# Fitting a nanobody to a DUF7673 surface

A protein surface that mixes oily and polar chemistry asks two things of a binder. Nonpolar side chains need a close-fitting cover, while any polar group that gets buried needs a partner to replace the water it loses. Our target, a DUF7673 domain-containing protein, poses both problems at one site, where alanines, prolines and an isoleucine lie near a tryptophan, an asparagine and an aspartate.

Target sequence: MWGDAHSPPVQTNKPRKRSMTAKQDSERAALARLIKIAKGDTGQSRRVADFLLAWWNAGSCGSFDLTSLWALDRAIVEDMTVVFGLIGQAGNYPDQLDPALGPEFAAIIAQWRPALAD

Starting nanobody, 122 residues: EVQLVESGGGVVQPGGSLRLSCAASGFTVGDDYMYWYRQAAGIERELIASILSDDSIPYVDSVKGRFTISRDNSENTMYLQMNSLRAEDTGLYYCARLVYDTEGSHDFRFYWGQGTLVTVSS

Folding the sequences together gives this model.
């Protein structure tokens, strides 16, 4: 769980700063949808996995070819745009943002990168 | 220093059962992400079952309800119980360990066993 409360929102009950919390919620919802797709077995699943794993480690997991966007549904591309912004602002790996994402990305790696060698 | 050794493969009739073992050394099974993969002839390895460090156990749809992954931390061993076996389950079964550096280069490393052969034939 990242974002545990060093930020003092303007209130003692955190929900009033809706724009900051709502943005983080929207980013996490987009990421969750992409992770679910990446765990599937379709060509779009593979392309979403490529995007996410380039964030994890492009050197070991491969880079993301931007022309892959041409073969994705628009809703998926919109979620990737949101997550691309999250990546740029956060400056952290997925498991540093939220330790619970470690197992999720490990599952994606296990499915789509089983040939990673020593 | 890290080793994974699979055993328990063999020839079995359709509908039969087998229990595969993955004996680990050089690390503690309960601390890491671990997986079972299978590879039929001419096909890439496919993930079939995983056990996460928090004991979450996702399975691929083709084996759900038939295969059960488990571990025994006192014996440092992971198991795959395979029931209701079908000819399509024939293949070489590998256990694997996935690690990654959470602070440095954030690199992955898979460690693989040599595999144990399962043949389902009448």
């Amino acid at each position: 769980m990242w974002g545990d409360a060093h930020s003092p929102p303007v209130q003692t009950n955190k929900p009033r700063k809706r724009s900051m919390t709502a943005k983080q919620d929207s980013e996490r919802a987009a990421l969750a949808r992409l992770i679910k797709i990446a765990k599937g077995d379709t060509g779009q699943s593979r392309r979403v996995a490529d995007f996410l794993l380039a964030w994890w480690n492009a050197g070991s997991c491969g880079s993301f070819d931007l022309t892959s966007l041409w073969a994705l549904d628009r809703a998926i591309v919109e979620d990737m745009t949101v997550v691309f912004g999250l990546i740029g602002q956060a400056g952290n790996y997925p498991d540093q943002l939220d330790p619970a994402l470690g197992p999720e990305f490990a599952a994606i790696i296990a499915q789509w990168r089983p040939a990673l060698a020593d | 220093e890290v080793q994974l050794v699979e055993s328990g493969g063999g020839v079995v009739q359709p509908g039969g059962s087998l229990r595969l073992s993955c004996a680990a050394s050089g690390f503690t099974v309960g601390d890491d992400y671990m997986y079972w993969y299978r590879q039929a002839a001419g096909i890439e390895r496919e993930l079939i079952a995983s056990i996460l460090s928090d004991d979450s156990i996702p399975y691929v749809d083709s084996v759900k309800g038939r295969f059960t992954i488990s571990r025994d931390n006192s014996e440092n061993t992971m198991y795959l119980q395979m029931n209701s076996l079908r000819a399509e389950d024939t293949g070489l079964y590998y256990c694997a360990r996935l690690v990654y550096d959470t602070e440095g280069s954030h690199d992955f490393r898979f460690y693989w066993g040599q595999g144990t052969l399962v043949t389902v034939s009448s």

Every structure here, and every verdict on whether binding rises, falls or holds, is computed rather than measured. Numbering runs sequentially along each chain and follows no antibody scheme. Each candidate makes one replacement in the template, meaning the best design so far, and is ranked against it. Target residues are labelled as such, and all others belong to the nanobody, either to its framework or to its binding loops, CDR1, CDR2 and CDR3.

## L98R

Set against the template, L98R is predicted to underperform. L98 in CDR3 rests against target A106 and I109, nonpolar residues on a helix. The arginine variant has no reliable modelled pose, so its contacts are unknown, but a long, charged side chain plausibly suits this oily patch poorly. Leucine stays.

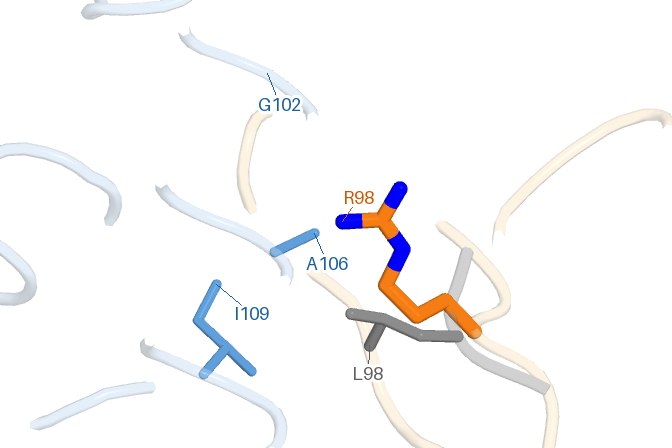
L98R laid onto the earlier design's pose, with the old side chain in gray, the new one in orange and target G102, A106 and I109 in blue. Each close-up shows one of several predicted models, with close polar atoms joined by dashes; the discussion ignores those that don't recur across predictions.

## H106L

The predicted interaction with the target suffers under H106L. In CDR3, H106 lies against target W56 and Y93 and hydrogen-bonds to target D95 and the backbone of target W56, while its own backbone bonds to target N57. The leucine variant cannot be placed with confidence. Leucine has neither a flat ring nor polar side-chain atoms, and either loss could matter. The template is unchanged.

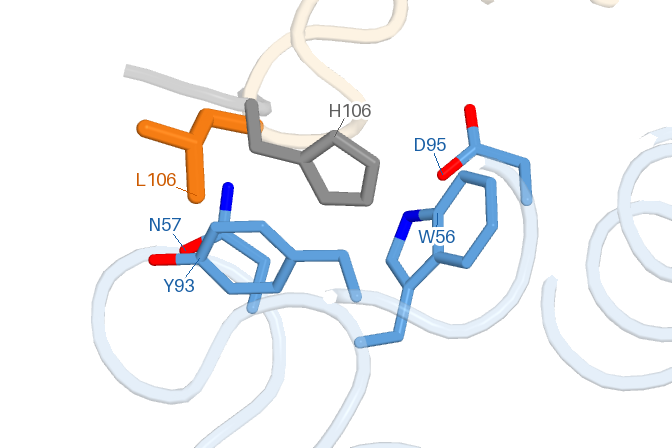
H106L with target W56, N57, Y93 and D95.

## F110V

The F110V variant is expected to lose affinity. F110, late in CDR3, spreads its ring across target I109, P114 and L116, where a helix gives way to a loop. No trustworthy pose emerges for valine, which is probably too short to span that patch. Phenylalanine is retained.

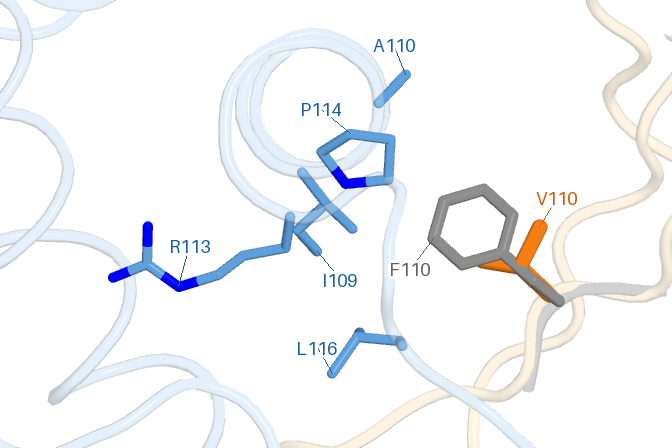
F110V laid onto the earlier design's pose, beside target I109, A110, R113, P114 and L116.

## Y35F

Under Y35F, computed affinity moves sharply upward. This CDR1 position touches target A110 with either ring, and the replacement removes only a hydroxyl. Elsewhere, framework Y37 stops packing against target A110, and H106 loses its hydrogen bond to the backbone of target W56.

Those contacts do not explain so large a gain. One reasonable inference is that the hydroxyl is costly to bury beside an alanine, whose methyl group offers it no hydrogen bond. Y35F joins the template.

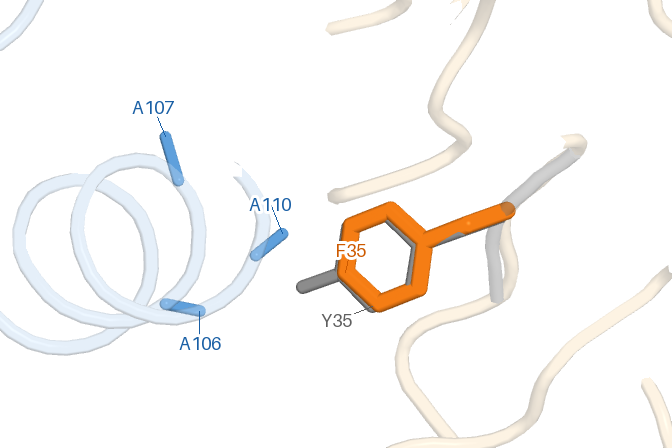
Y35F with target A106, A107 and A110.

## H106W

With H106W, predicted binding comes out far weaker than for the template. Here histidine nestles among target W56, Y93 and D95, hydrogen-bonds to that aspartate, and uses its backbone to bond to target W56 and N57. Tryptophan keeps only the contact with target Y93, and the nanobody shifts position.

F108 picks up target W56 and F110 picks up target L116, but L47 leaves target Q111, F108 leaves target C61, and S105 loses its backbone bond to target N57. The larger ring appears to unsettle the surrounding interface, and it is not kept.

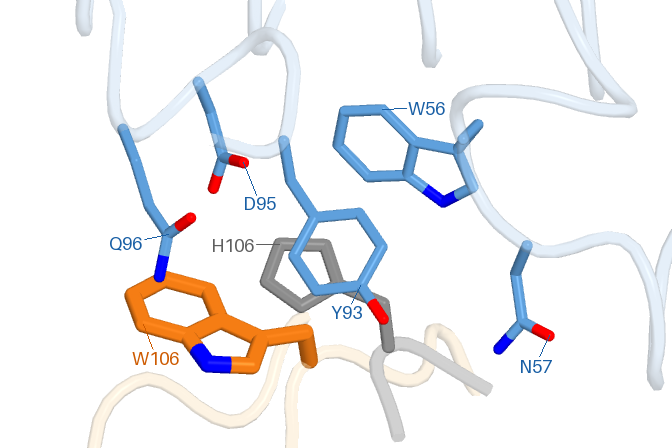
H106W with target W56, N57, Y93, D95 and Q96.

## H106F

Grafting H106F onto the template loosens its modelled grip. The nanobody moves again, and phenylalanine holds no lasting contact in place of histidine's network. Neighbouring D107 gains hydrogen bonds to target W56 and S60 and leans on target N57, while S105 loses its backbone bond to target N57 and F108 parts from target C61. An aromatic ring alone seems insufficient, so histidine stays.

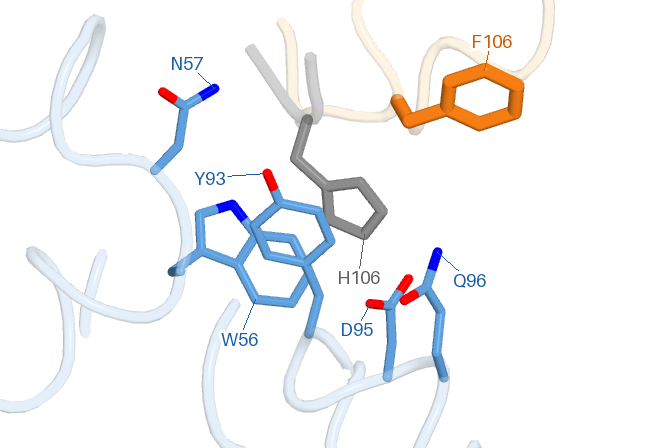
H106F with target W56, N57, Y93, D95 and Q96.

## P58E

In the computed ranking, P58E falls below the template. P58 in CDR2 has no consistent contact with the target, whereas glutamate forms a salt bridge with target K39. Y37 and F110 also gain packing against target A110, and H106 regains its bond to the backbone of target W56.

The added contacts do not account for the decline. An exposed salt bridge often earns little, because water already satisfies both charges, and proline may have been helping to hold the local backbone in shape. The template keeps P58.

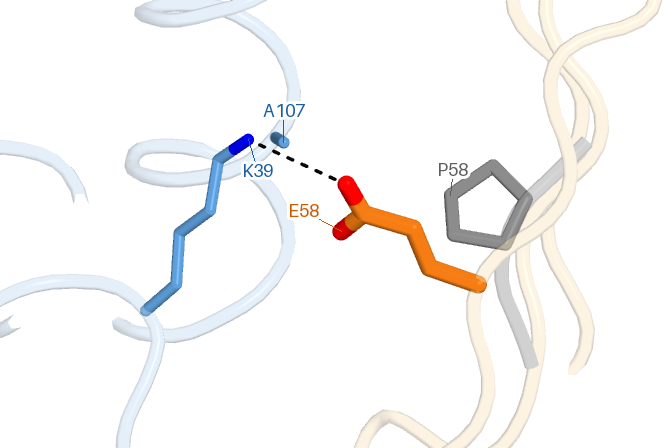
P58E with target K39 and A107.

## L52W

The interaction between the target and the L52W variant is predicted to suffer. L52 in CDR2 only grazes target P103, A106 and A107, while tryptophan settles against target P103, and Y37 regains its packing on target A110. The contacts give no clear reason for the loss, although the bulky ring may be awkward to accommodate beside the helix. Leucine remains.

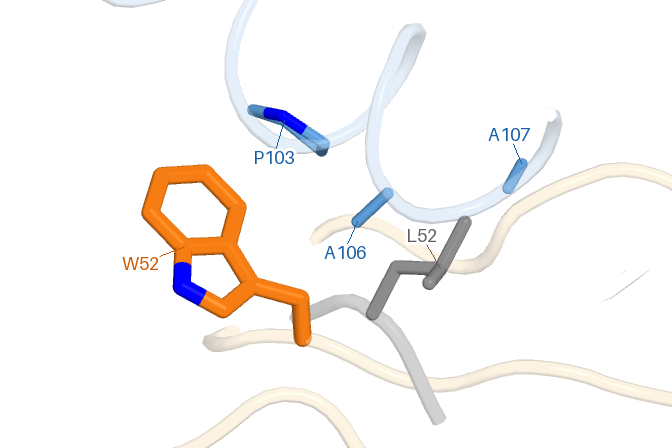
L52W with target P103, A106 and A107.

## F110R

The F110R variant loses a great deal of predicted affinity. In this template, F110 covers target I109, P114 and A115. Arginine trades that packing for a hydrogen bond to the backbone of target R113. Framework W112 also loses target P114 and F108 loses target C61, although Y37 gains target A110 and F108 gains target W56.

Together with the valine result, this suggests that position 110 needs a broad nonpolar face, for which a polar bond is a poor substitute. F110 stays.

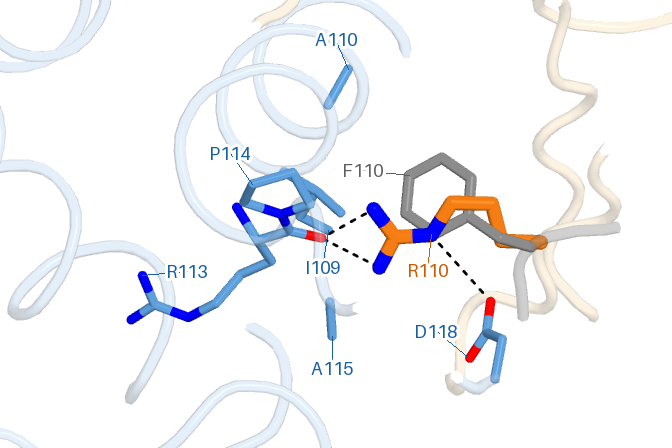
F110R with target I109, A110, R113, P114, A115 and D118.

## H106V

Under H106V, expected affinity drops steeply. The variant has no dependable pose to compare with histidine's contacts to target W56, N57, Y93 and D95. Valine is short, nonpolar and branched close to the backbone, so it probably reproduces neither histidine's reach nor its side-chain bonding. The candidate is set aside.

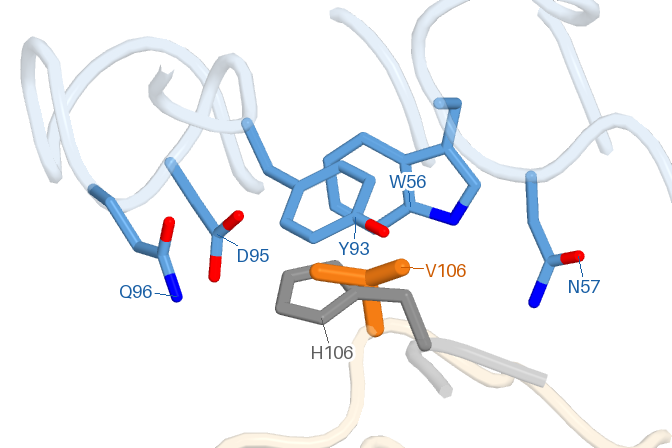
H106V with target W56, N57, Y93, D95 and Q96.

## Y100L

With Y100L, modelled binding comes out stronger than for the template. Y100 in CDR3 lies against target W56 and D95 and hydrogen-bonds to the latter. Leucine gives up the aspartate, keeps target W56 and reaches target A106. In addition, T102 now touches target W56, and F110 touches target A110.

A compact nonpolar side chain may fit better between the tryptophan and the helix, and target D95 still has H106 as a partner. Y100L is carried forward alongside Y35F.

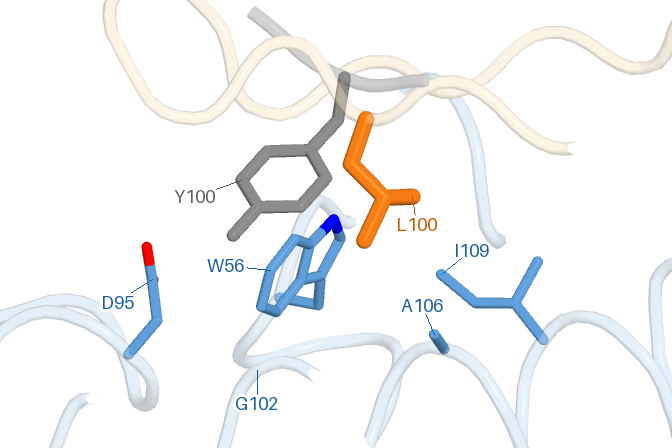
Y100L with target W56, D95, G102, A106 and I109.

## H106T

Putting H106T into the template greatly loosens its predicted grip. Threonine still packs against target W56 and Y93 and hydrogen-bonds with target W56 and N57, but histidine's packing and bond to target D95 are gone. So are the recently gained contacts of T102 and F110. Polarity alone evidently falls short, and reaching the aspartate may be part of what histidine contributes. H106 is kept.

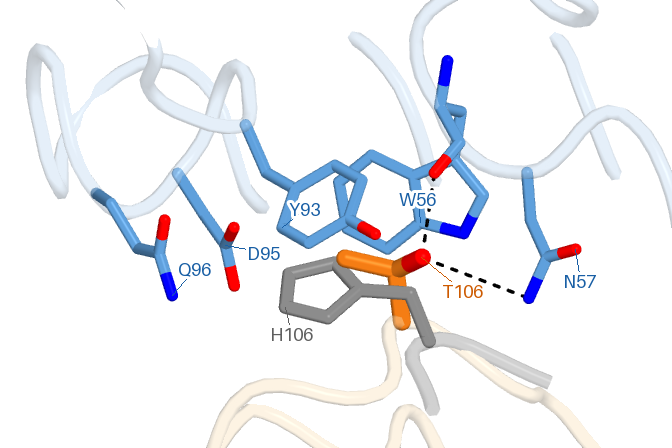
H106T with target W56, N57, Y93, D95 and Q96.

## F108L

In predicted standing, F108L roughly matches the template. F108 in CDR3 contacts target S60, C61, I109 and R113, and leucine retains only target I109. H106 also loses its backbone bond to target N57, and F110 slips off target A110. That these losses cost so little suggests the ring at 108 is dispensable. With no clear gain, the template stays as it is.

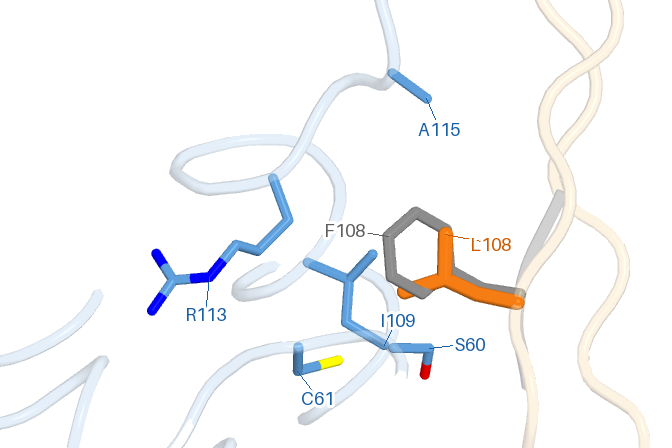
F108L with target S60, C61, I109, R113 and A115.

## S105N

The computed interaction is essentially unaffected by S105N. Both serine and asparagine at this CDR3 position hydrogen-bond to target N57 through their backbone, which probably explains why the side chain makes little difference. Serine remains.

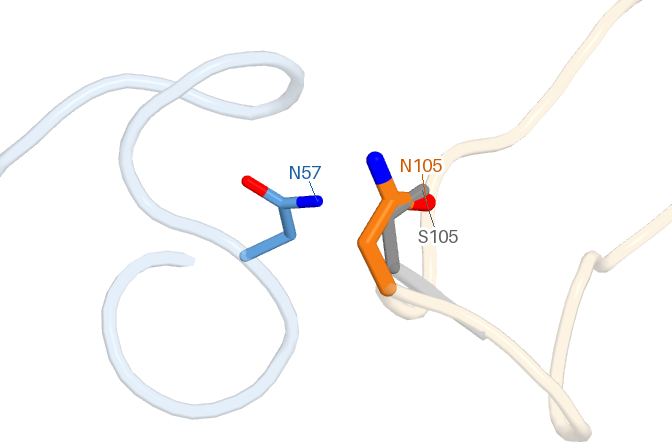
S105N with target N57.

## H106W alongside L100

On the template that now carries L100, the H106W variant is predicted to lose affinity. This time tryptophan preserves histidine's backbone bonds to target W56 and N57, its packing against target W56, Y93 and D95, and its hydrogen bond to that aspartate. It even adds contact with target Q96.

The contacts therefore leave the loss unexplained. Bonding to target D95 is not sufficient, and histidine's smaller ring may achieve the same arrangement with less strain. Histidine stays.

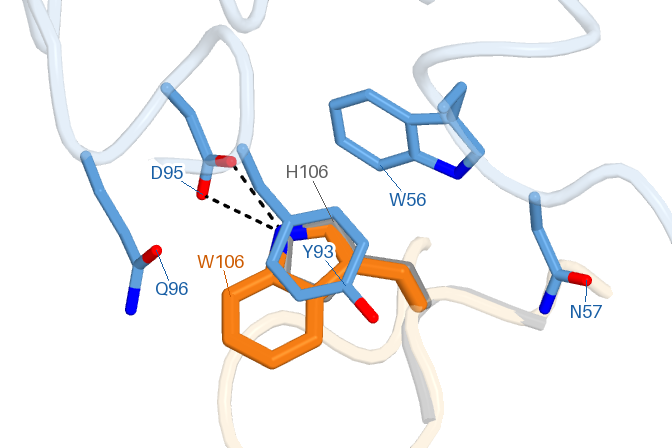
H106W with target W56, N57, Y93, D95 and Q96.

## F35Y

Under F35Y, modelled affinity moves downward. Restoring the hydroxyl leaves the ring against target A110, though F110 loses its own contact with that alanine. The reversal agrees with the earlier comparison of these residues and supports the idea that a hydroxyl is unwelcome here. F35 is retained.

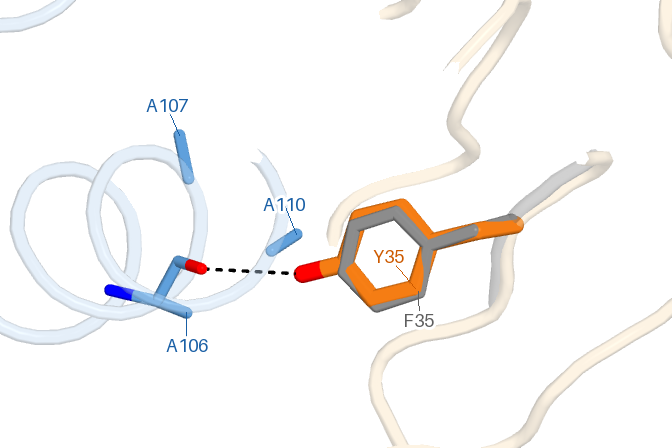
F35Y with target A106, A107 and A110.

## F35W

With F35W, binding is predicted to be far weaker than for the template. Phenylalanine touches target A110, and tryptophan extends to target A106 and A107 as well, while F110 loses target A110. Touching more of the helix need not mean fitting it better. Tyrosine and tryptophan both add bulk and a polar group, so crowding or the cost of burial could explain both results. Phenylalanine stays.

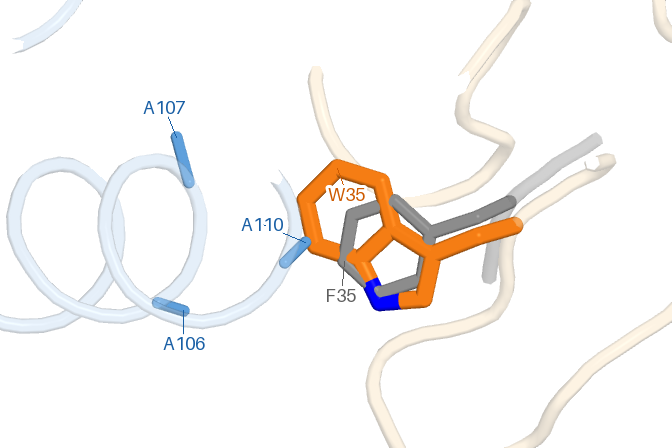
F35W with target A106, A107 and A110.

## F108P

Grafting F108P onto the template improves its predicted grip. Proline keeps phenylalanine's contacts with target C61 and I109, and exchanges target S60 and R113 for target W56 and L116.

The rest of CDR3 adjusts too. L100 gains a backbone bond to target W56 and packing against target G102. H106 now bonds to the backbone of target W56, replacing the bond its own backbone made to that residue. T102 leaves target W56, and S105 loses its backbone bond to target N57.

Since leucine brings no gain at 108, removing the aromatic ring is unlikely to be the whole explanation. Proline restricts the backbone and may favor a loop shape that suits the site. F108P joins the template.

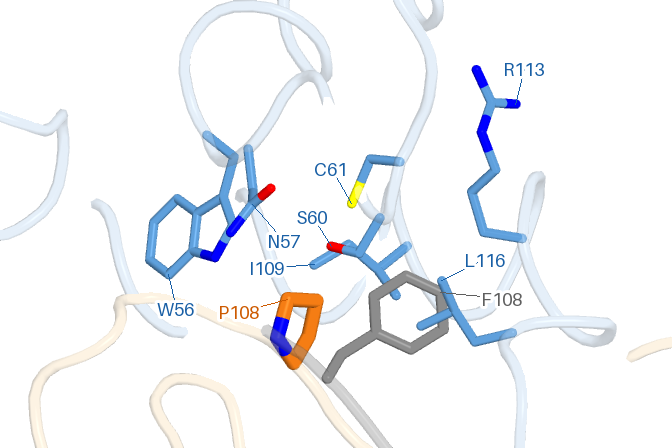
F108P with target W56, N57, S60, C61, I109, R113 and L116.

## S105N alongside P108

Against the template carrying P108, S105N is predicted to rank about level. Serine now only brushes target N57, and asparagine restores the backbone bond to it. H106 switches back to bonding target W56 through its own backbone. These alternative arrangements appear to be of similar worth, and serine is kept.

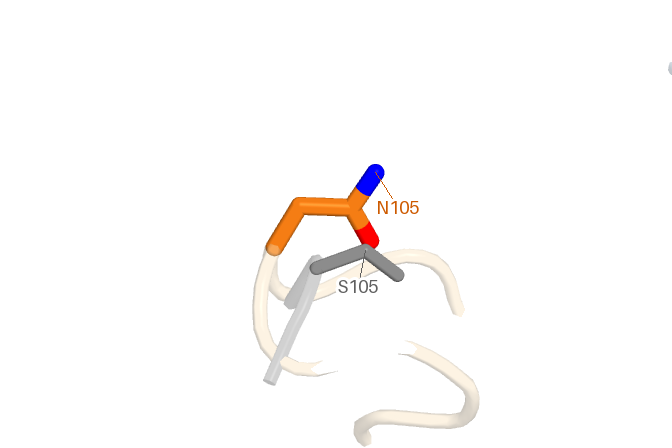
S105N, with no target residue close enough to be drawn.

## The resulting design

The best design overall combines Y35F, Y100L and F108P. Its predicted binding ranks far above that of the starting nanobody, and its interface is modelled with confidence.

Final sequence: EVQLVESGGGVVQPGGSLRLSCAASGFTVGDDYMFWYRQAAGIERELIASILSDDSIPYVDSVKGRFTISRDNSENTMYLQMNSLRAEDTGLYYCARLVLDTEGSHDPRFYWGQGTLVTVSS

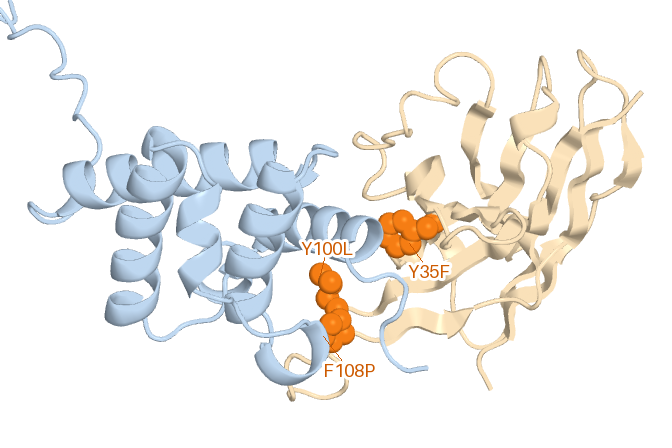
The whole final complex, with the target in pale blue, the nanobody in pale orange and the side chains that differ from the start as orange spheres.

## What this target wants from a binder

Along the target helix from G102 to Q111, the predictions favor closely fitted nonpolar side chains. Phenylalanine suits binder position 35 over target A110, and leucines suit positions 98 and 100, with L100 linking the helix to target W56. Binder F110 supplies a broad ring that reaches on to target P114 and L116. Binder Y33, Y37, L47 and W112 complete this face in the model, although no replacement tests them.

Around target W56, N57, Y93 and D95, the predictions favor histidine at binder position 106 over every alternative tried, probably because it combines a compact ring with hydrogen bonding. Nearby, they prefer proline at 108 and accept either serine or asparagine at 105.

They disfavor arginine at 98 or 110, valine at 110, tyrosine at 35, tryptophan at 35 or 52, and glutamate in place of P58. Several of those candidates add contacts and still rank lower, so on this surface the size and chemistry of a side chain appear to matter more than how much it touches.